Target, a thioesterase-like protein from Shewanellaceae: MANSNKCGTQKNSDKQENIDKLLSELQQTWYRTIPVSGFMKIMPVAYSDKEFRVTAPLEPNINLHQTMFAGSIYTLMTLTGWGMVWLQQSLADLQGDIVLVDAKVRYLAPIETAPVAKVSWPDTDMSVLSKGRRLKVKLEVKLYCGDSCCATFEGLYISKPKVSTPG

Starting nanobody, numbered sequentially along its chain: EVQLVESGGGLVQPGGSLRLSCAASGFTISDYFMSWVRQAPGKGLEWVSYIYGGDGFANYADSVKGRFTISRDNSKNTLYLQMNSLRAEDTASYYCARALSPGRVYDVWGQGTLVTVSS

Modelled complex:
């Protein structure tokens, strides 16, 4: 039974706990608002050093060849990029409505085990959202089976700043 | 039916090493996040480490980073914690736990194994 410690001093473990909590909130947000992501069992694995990792098991995403269905591959990488923007907004205490506006995918090899998608955050000025302007960021997502890169994705994401009242 | 059983705890001198094991049954650890969580006498729970059973990605609390190594053997369905350079403040009951995410919400717990670091 894991509860946060009551503590009079800040620890580095508090920062990691906050990151892990955000990852769980992201997953709950996906499952609640994008039900297919729950069926796919998409799971954030970690965020550290500006790299975000996401996985999904093979079983619910299998195709007739016993490899991962191409639509699931695309969805996993799309949501990995979306989730990275969401994480950066949350870490900066900013809000915006995130949409994917353009994407390119390359399928490089069959995926025969649960893969891991990885995306790194570029140096992007998040403060545009607090100034009422749209955030625009291009993200590269790579999907790995073990050490082998099995797919690549490049997505252009736009986040539109929220007016403070719709709840 | 779903169970986690820890072993390998004991008394060890400061600077020593100890390896904990957690045998899982009733499920496949490769599908889950597996964690070590500890509780020092009279204190609350403190997260130590997690590993994603699929690809083996692991993360650690700052208090143990560089000294502890989490690992798993999917063929034995077993989680491990290698503890090196032990200190008195590492004295605690150590629990393994299962989760679907890193967010420290666990649905299965072991019974714990006691580690005492003392001269």

All structures and binding outcomes here are computed predictions; none has been measured.

## Candidate 1: S101N+P102V

Q: In the binder's CDR3, S101 hydrogen-bonds to target S24, and P102 rests against target D20, L23, P44 and V45. How does S101N+P102V affect affinity?

A: Predicted affinity decreases, so the starting design remains the current lead. No reliable binding mode emerges. Proline's rigidity or serine's short reach may matter, but the pair cannot tell us which.

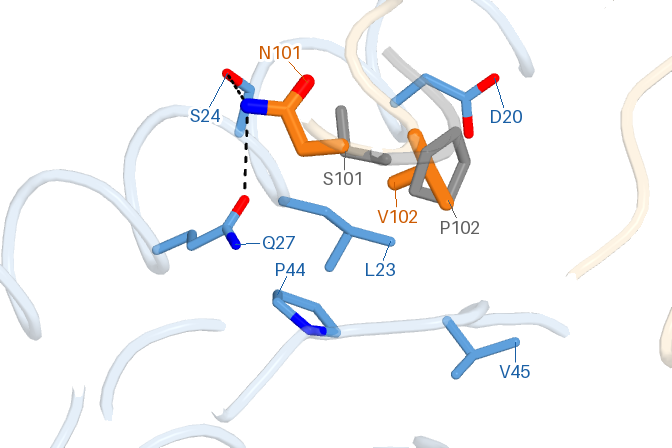
S101N+P102V near target D20, L23, S24, P44 and V45, with old side chains gray, new ones orange and target residues blue. The close-ups each come from a single predicted structure, whose polar contacts are dashed; the discussion ignores those that don't recur across predictions.

## Candidate 2: G103L

Q: The backbone of binder G103 hydrogen-bonds to target S24. Which way does affinity move with G103L?

A: Downward, in the prediction, and the binder's placement becomes uncertain. Leucine may crowd the target helix or resist a loop shape that glycine adopts easily.

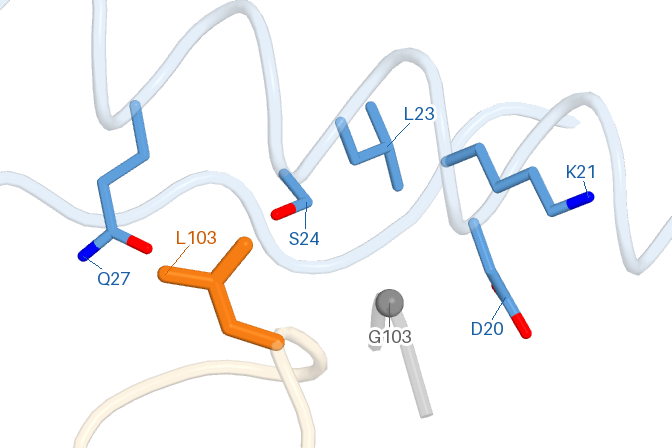
G103L beside target D20, K21, L23, S24 and Q27.

## Candidate 3: Y50P

Q: Binder Y50, in CDR2, hydrogen-bonds to the backbone of target V45. What's the binding verdict on Y50P?

A: Unfavorable: weaker predicted binding, with no dependable complex. Proline lacks the bonding hydroxyl and probably also distorts the binder's strand.

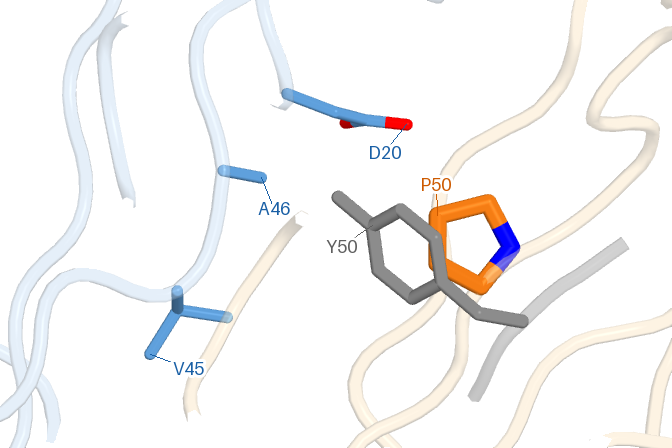
Y50P with target D20, V45 and A46.

## Candidate 4: L100P+S101L

Q: In CDR3, binder L100 grazes target Q27 and M43, while binder S101 bonds to target S24. Is complex formation favored or disfavored by L100P+S101L?

A: Disfavored, as modelled, and no clear arrangement emerges. Leucine cannot supply serine's hydrogen bond, and proline may bend the loop; either could be responsible.

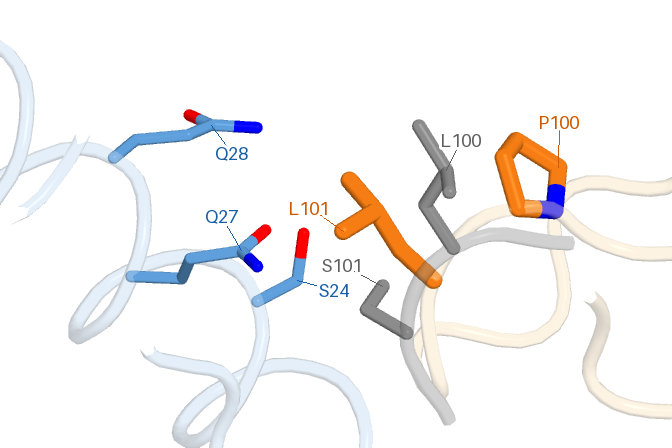
L100P+S101L near target S24, Q27 and Q28.

## Candidate 5: Y52D+G103A

Q: Binder Y52, in CDR2, lies against target M43, V45 and T55, and binder G103 bonds to target S24. What verdict would you give Y52D+G103A?

A: Unfavorable; predicted binding goes down, leaving no trustworthy contacts. A short, charged aspartate seems poorly suited to this largely nonpolar patch, though the alanine may contribute too.

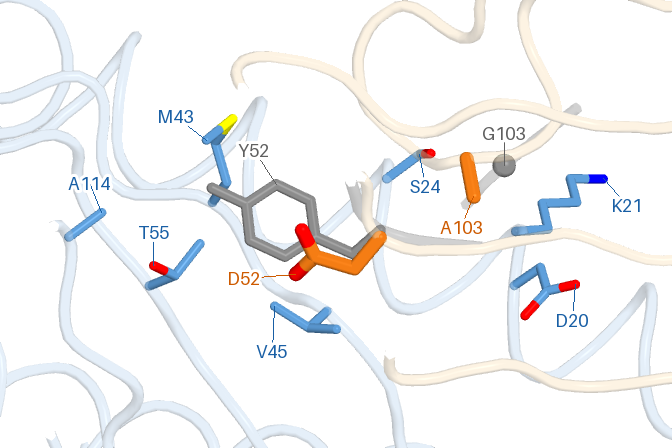
Y52D+G103A laid onto the earlier pose, with target S24, M43, V45 and T55.

## Candidate 6: Y52F

Q: Y52F keeps the binder's aromatic ring where it meets target M43, V45 and T55, but removes the hydroxyl. What is the effect on affinity?

A: Computed affinity decreases, and the binder cannot be placed reliably. The hydroxyl apparently matters, although the current lead's contacts do not show why.

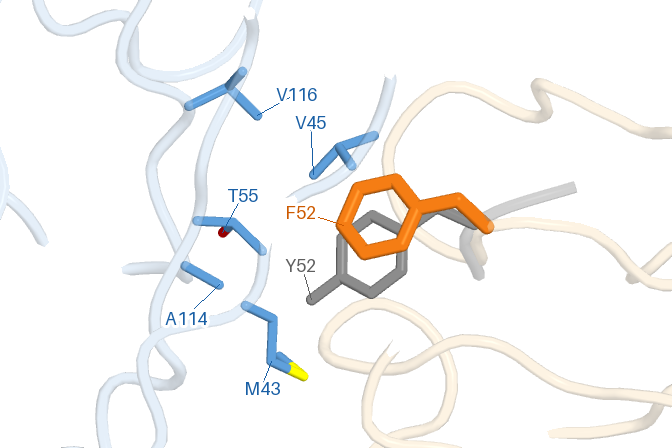
Y52F among target M43, V45, T55, A114 and V116.

## Candidate 7: G103T

Q: Which direction does affinity take when G103T replaces the binder glycine whose backbone bonds to target S24?

A: Downward, by prediction, with no settled binding mode. Threonine branches next to the backbone, so it plausibly poses the same problem of space or loop shape as leucine.

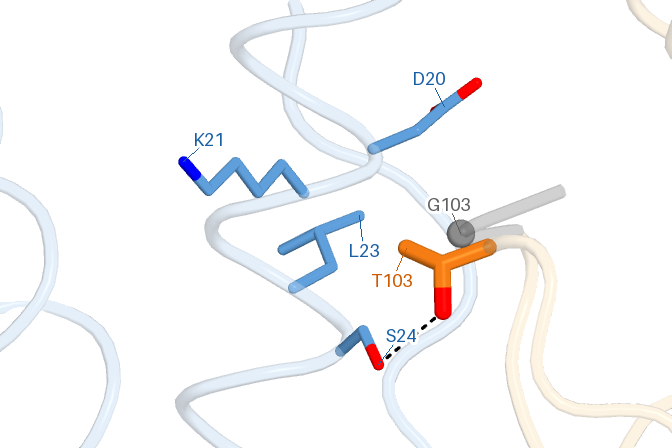
G103T beside target D20, K21, L23 and S24.

## Candidate 8: F57W+R104Y

Q: Binder F57, in CDR2, contacts target V45, A46 and R53. Binder R104, in CDR3, forms salt bridges with target E17 and D20. What's the verdict on F57W+R104Y?

A: Unfavorable: modelled binding is weaker and the geometry uncertain. Tryptophan may be too bulky, or tyrosine may compensate poorly for the salt bridges. Neither replacement is isolated here.

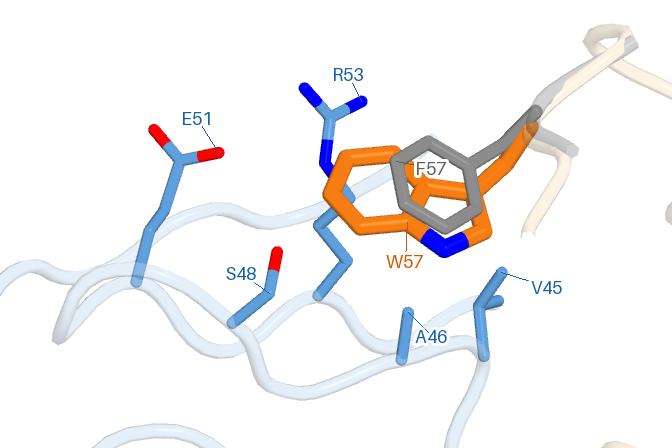
F57W laid onto the earlier pose, near target V45, A46 and R53.

## Candidate 9: L100E

Q: Binder L100 only brushes target Q27 and M43. Does L100E favor or disfavor complex formation?

A: Formation is predicted to be favored, and this candidate becomes the current lead. Binder E100 remains just as peripheral, but binder G103 gains a backbone-to-backbone hydrogen bond with target D20. The benefit may be indirect, with glutamate suiting an exposed position and letting the loop settle.

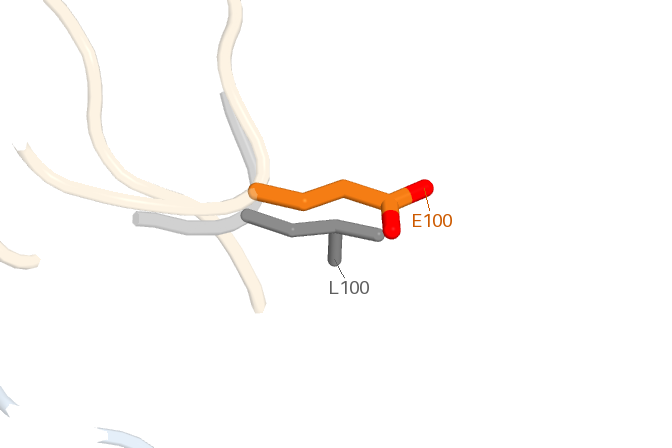
L100E, with no target residue close enough to be drawn.

## Candidate 10: G103Q

Q: The backbone of binder G103 now bonds to both target D20 and S24. What verdict would you give G103Q?

A: Strongly unfavorable; predicted binding falls far below the current lead's, with no credible placement. A flexible polar side chain fails too, suggesting that this position needs glycine itself.

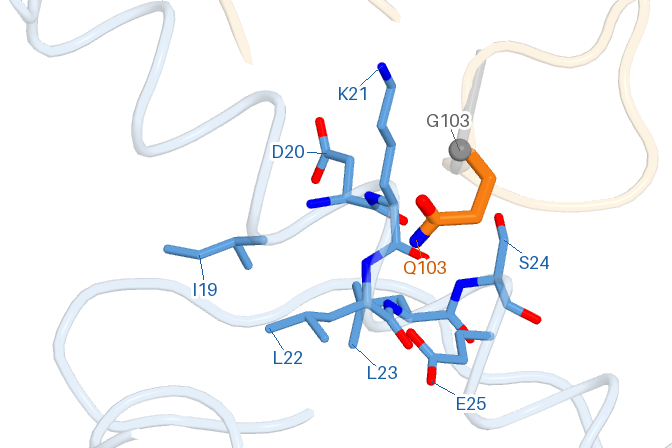
G103Q laid onto the earlier pose, beside target D20, K21, L23 and S24.

## Candidate 11: N59V+R104H

Q: In the current lead, CDR2 residue N59 scarcely reaches target Q16, and binder R104 forms salt bridges with target E17 and D20. How does N59V+R104H affect affinity?

A: Predicted affinity increases greatly, and both replacements join L100E in the current lead. Binder V59 sits against target Q16, while binder H104 contacts both acids and hydrogen-bonds to target D20.

The binder also shifts. Its Y50 gains packing and a hydrogen bond with target D20, and its F33 meets target M43, while its F57 leaves target V45 and its D62 leaves target N12. The shorter histidine and nonpolar valine may seat the helix better, but neither can be credited alone.

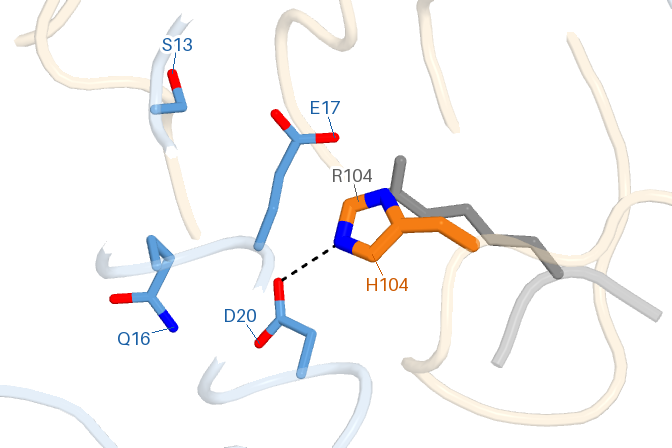
R104H with target S13, Q16, E17 and D20.

## Candidate 12: P102G+G103S

Q: Binder P102 leans on target L23, and the backbone of binder G103 bonds to target S24. Is complex formation favored by P102G+G103S?

A: It is heavily disfavored in the prediction, and no well-defined complex appears. Losing both rigid proline and compact glycine probably undoes the turn that fits the helix.

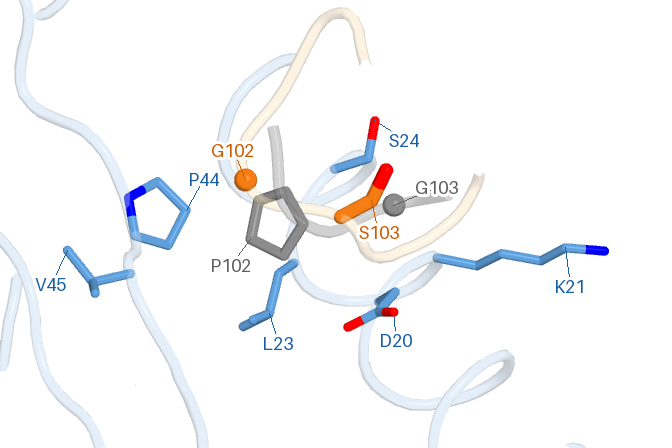
P102G+G103S near target D20, L23, S24 and P44.

## Candidate 13: S101N+P102R

Q: Binder S101 bonds to target S24, and binder P102 touches target L23. Where does affinity move with S101N+P102R?

A: Sharply downward, as computed. Binder R102 contacts target L23, P44 and V45, and hydrogen-bonds to target S24 and the P44 backbone. However, binder N101 loses serine's bond and merely skims target Q27, while binder Y52 parts from target M43. These losses, or the cost of placing a charge in nonpolar surroundings, may outweigh the new contacts.

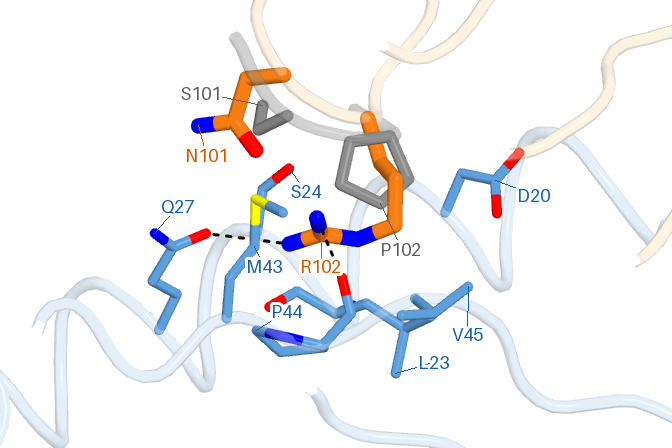
S101N+P102R among target L23, S24, Q27, M43, P44 and V45.

## Candidate 14: V59I

Q: Binder V59 rests against target Q16. What's the binding verdict on V59I?

A: Indifferent: no real change is predicted, so the current lead keeps valine. Isoleucine reaches target A46 as well as Q16, but the binder shifts and its Y95 loses contact with target A2. The site seems to accept either branched side chain.

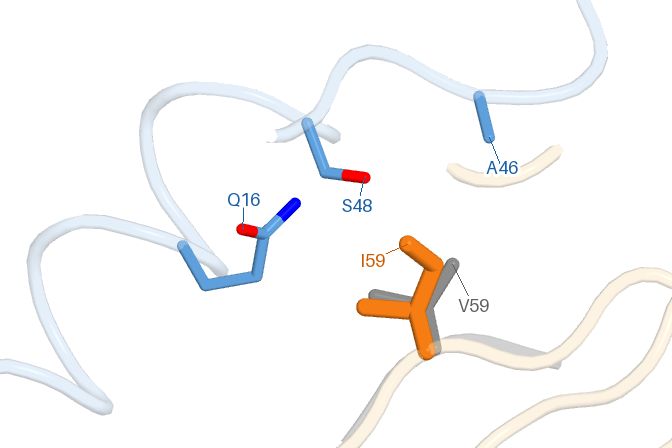
V59I with target Q16, A46 and S48.

## Candidate 15: Y52R

Q: Binder Y52 covers target M43, V45 and T55. Is complex formation favored or disfavored by Y52R?

A: Strongly disfavored, as modelled, with no reliable placement. Flexible, charged arginine probably cannot reproduce the fit of a flat, hydroxyl-bearing ring on these strands.

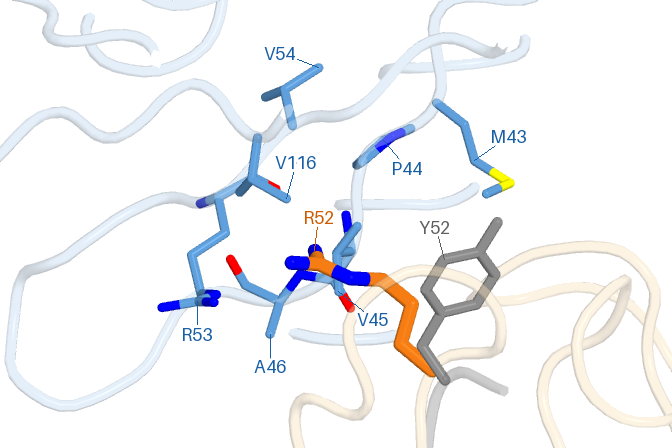
Y52R laid onto the earlier pose, near target M43, V45, R53 and V116.

## Candidate 16: F33L

Q: Binder F33, in CDR1, contacts target M43 and V45. What verdict would you give F33L?

A: Favorable; predicted binding goes up, and the replacement is kept. Leucine retains only the target M43 contact, but binder Y52 gains a hydrogen bond to target T55 and packing against target V116. Binder P102 also meets target P44, while binder Y95 leaves target A2. The smaller side chain may give its neighbors room to settle.

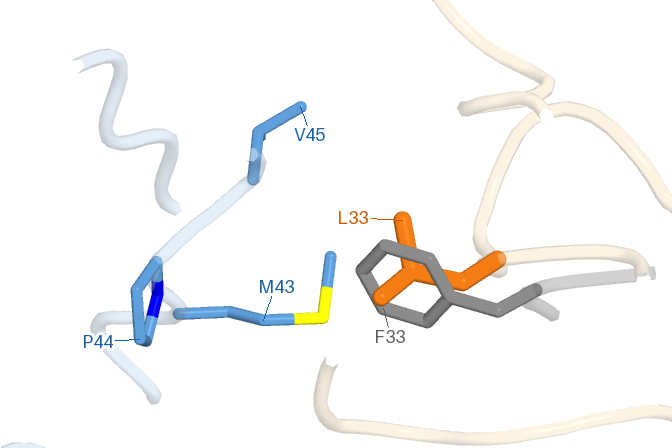
F33L beside target M43, P44 and V45.

## The resulting design

The best design overall carries F33L+N59V+L100E+R104H and is predicted to bind far better than the starting nanobody.

Its sequence: EVQLVESGGGLVQPGGSLRLSCAASGFTISDYLMSWVRQAPGKGLEWVSYIYGGDGFAVYADSVKGRFTISRDNSKNTLYLQMNSLRAEDTASYYCARAESPGHVYDVWGQGTLVTVSS

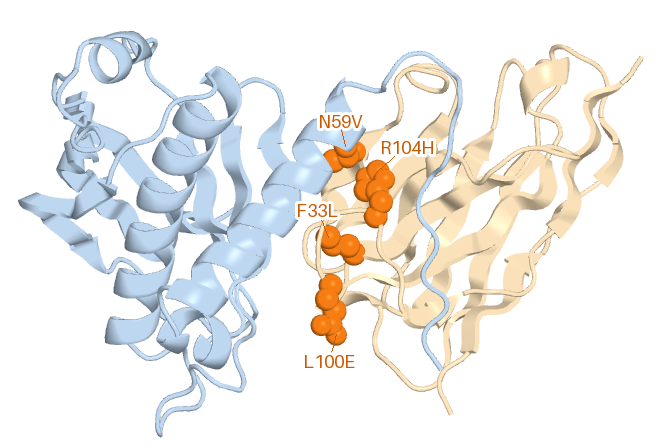
The whole final complex, with the target pale blue, the binder pale orange and side chains that differ from the start as orange spheres.

## What this target wants

The predictions favor a binder that spans two surfaces. On the target's strands, they favor tyrosine at binder position 52, its ring against target M43 and V45 and its hydroxyl available to target T55. Leucine is preferred to phenylalanine at binder position 33. Binder F57 covers target A46 and R53, and binder D55 forms a salt bridge with that arginine. Binder Y50 links strand and helix by hydrogen-bonding to target V45 and D20.

Along the target's helix, the predictions favor keeping the binder's small polar S101, rigid P102 and side-chain-free G103, with glutamate at the peripheral position 100. They also favor binder H104, facing target E17 and D20, together with valine or isoleucine at binder position 59, facing target Q16.

The predictions argue against any side chain at binder position 103, proline at 50, and a charge or a missing hydroxyl at 52. Extra contacts from a larger residue are no assurance of stronger predicted binding, since they can come at a neighbor's expense.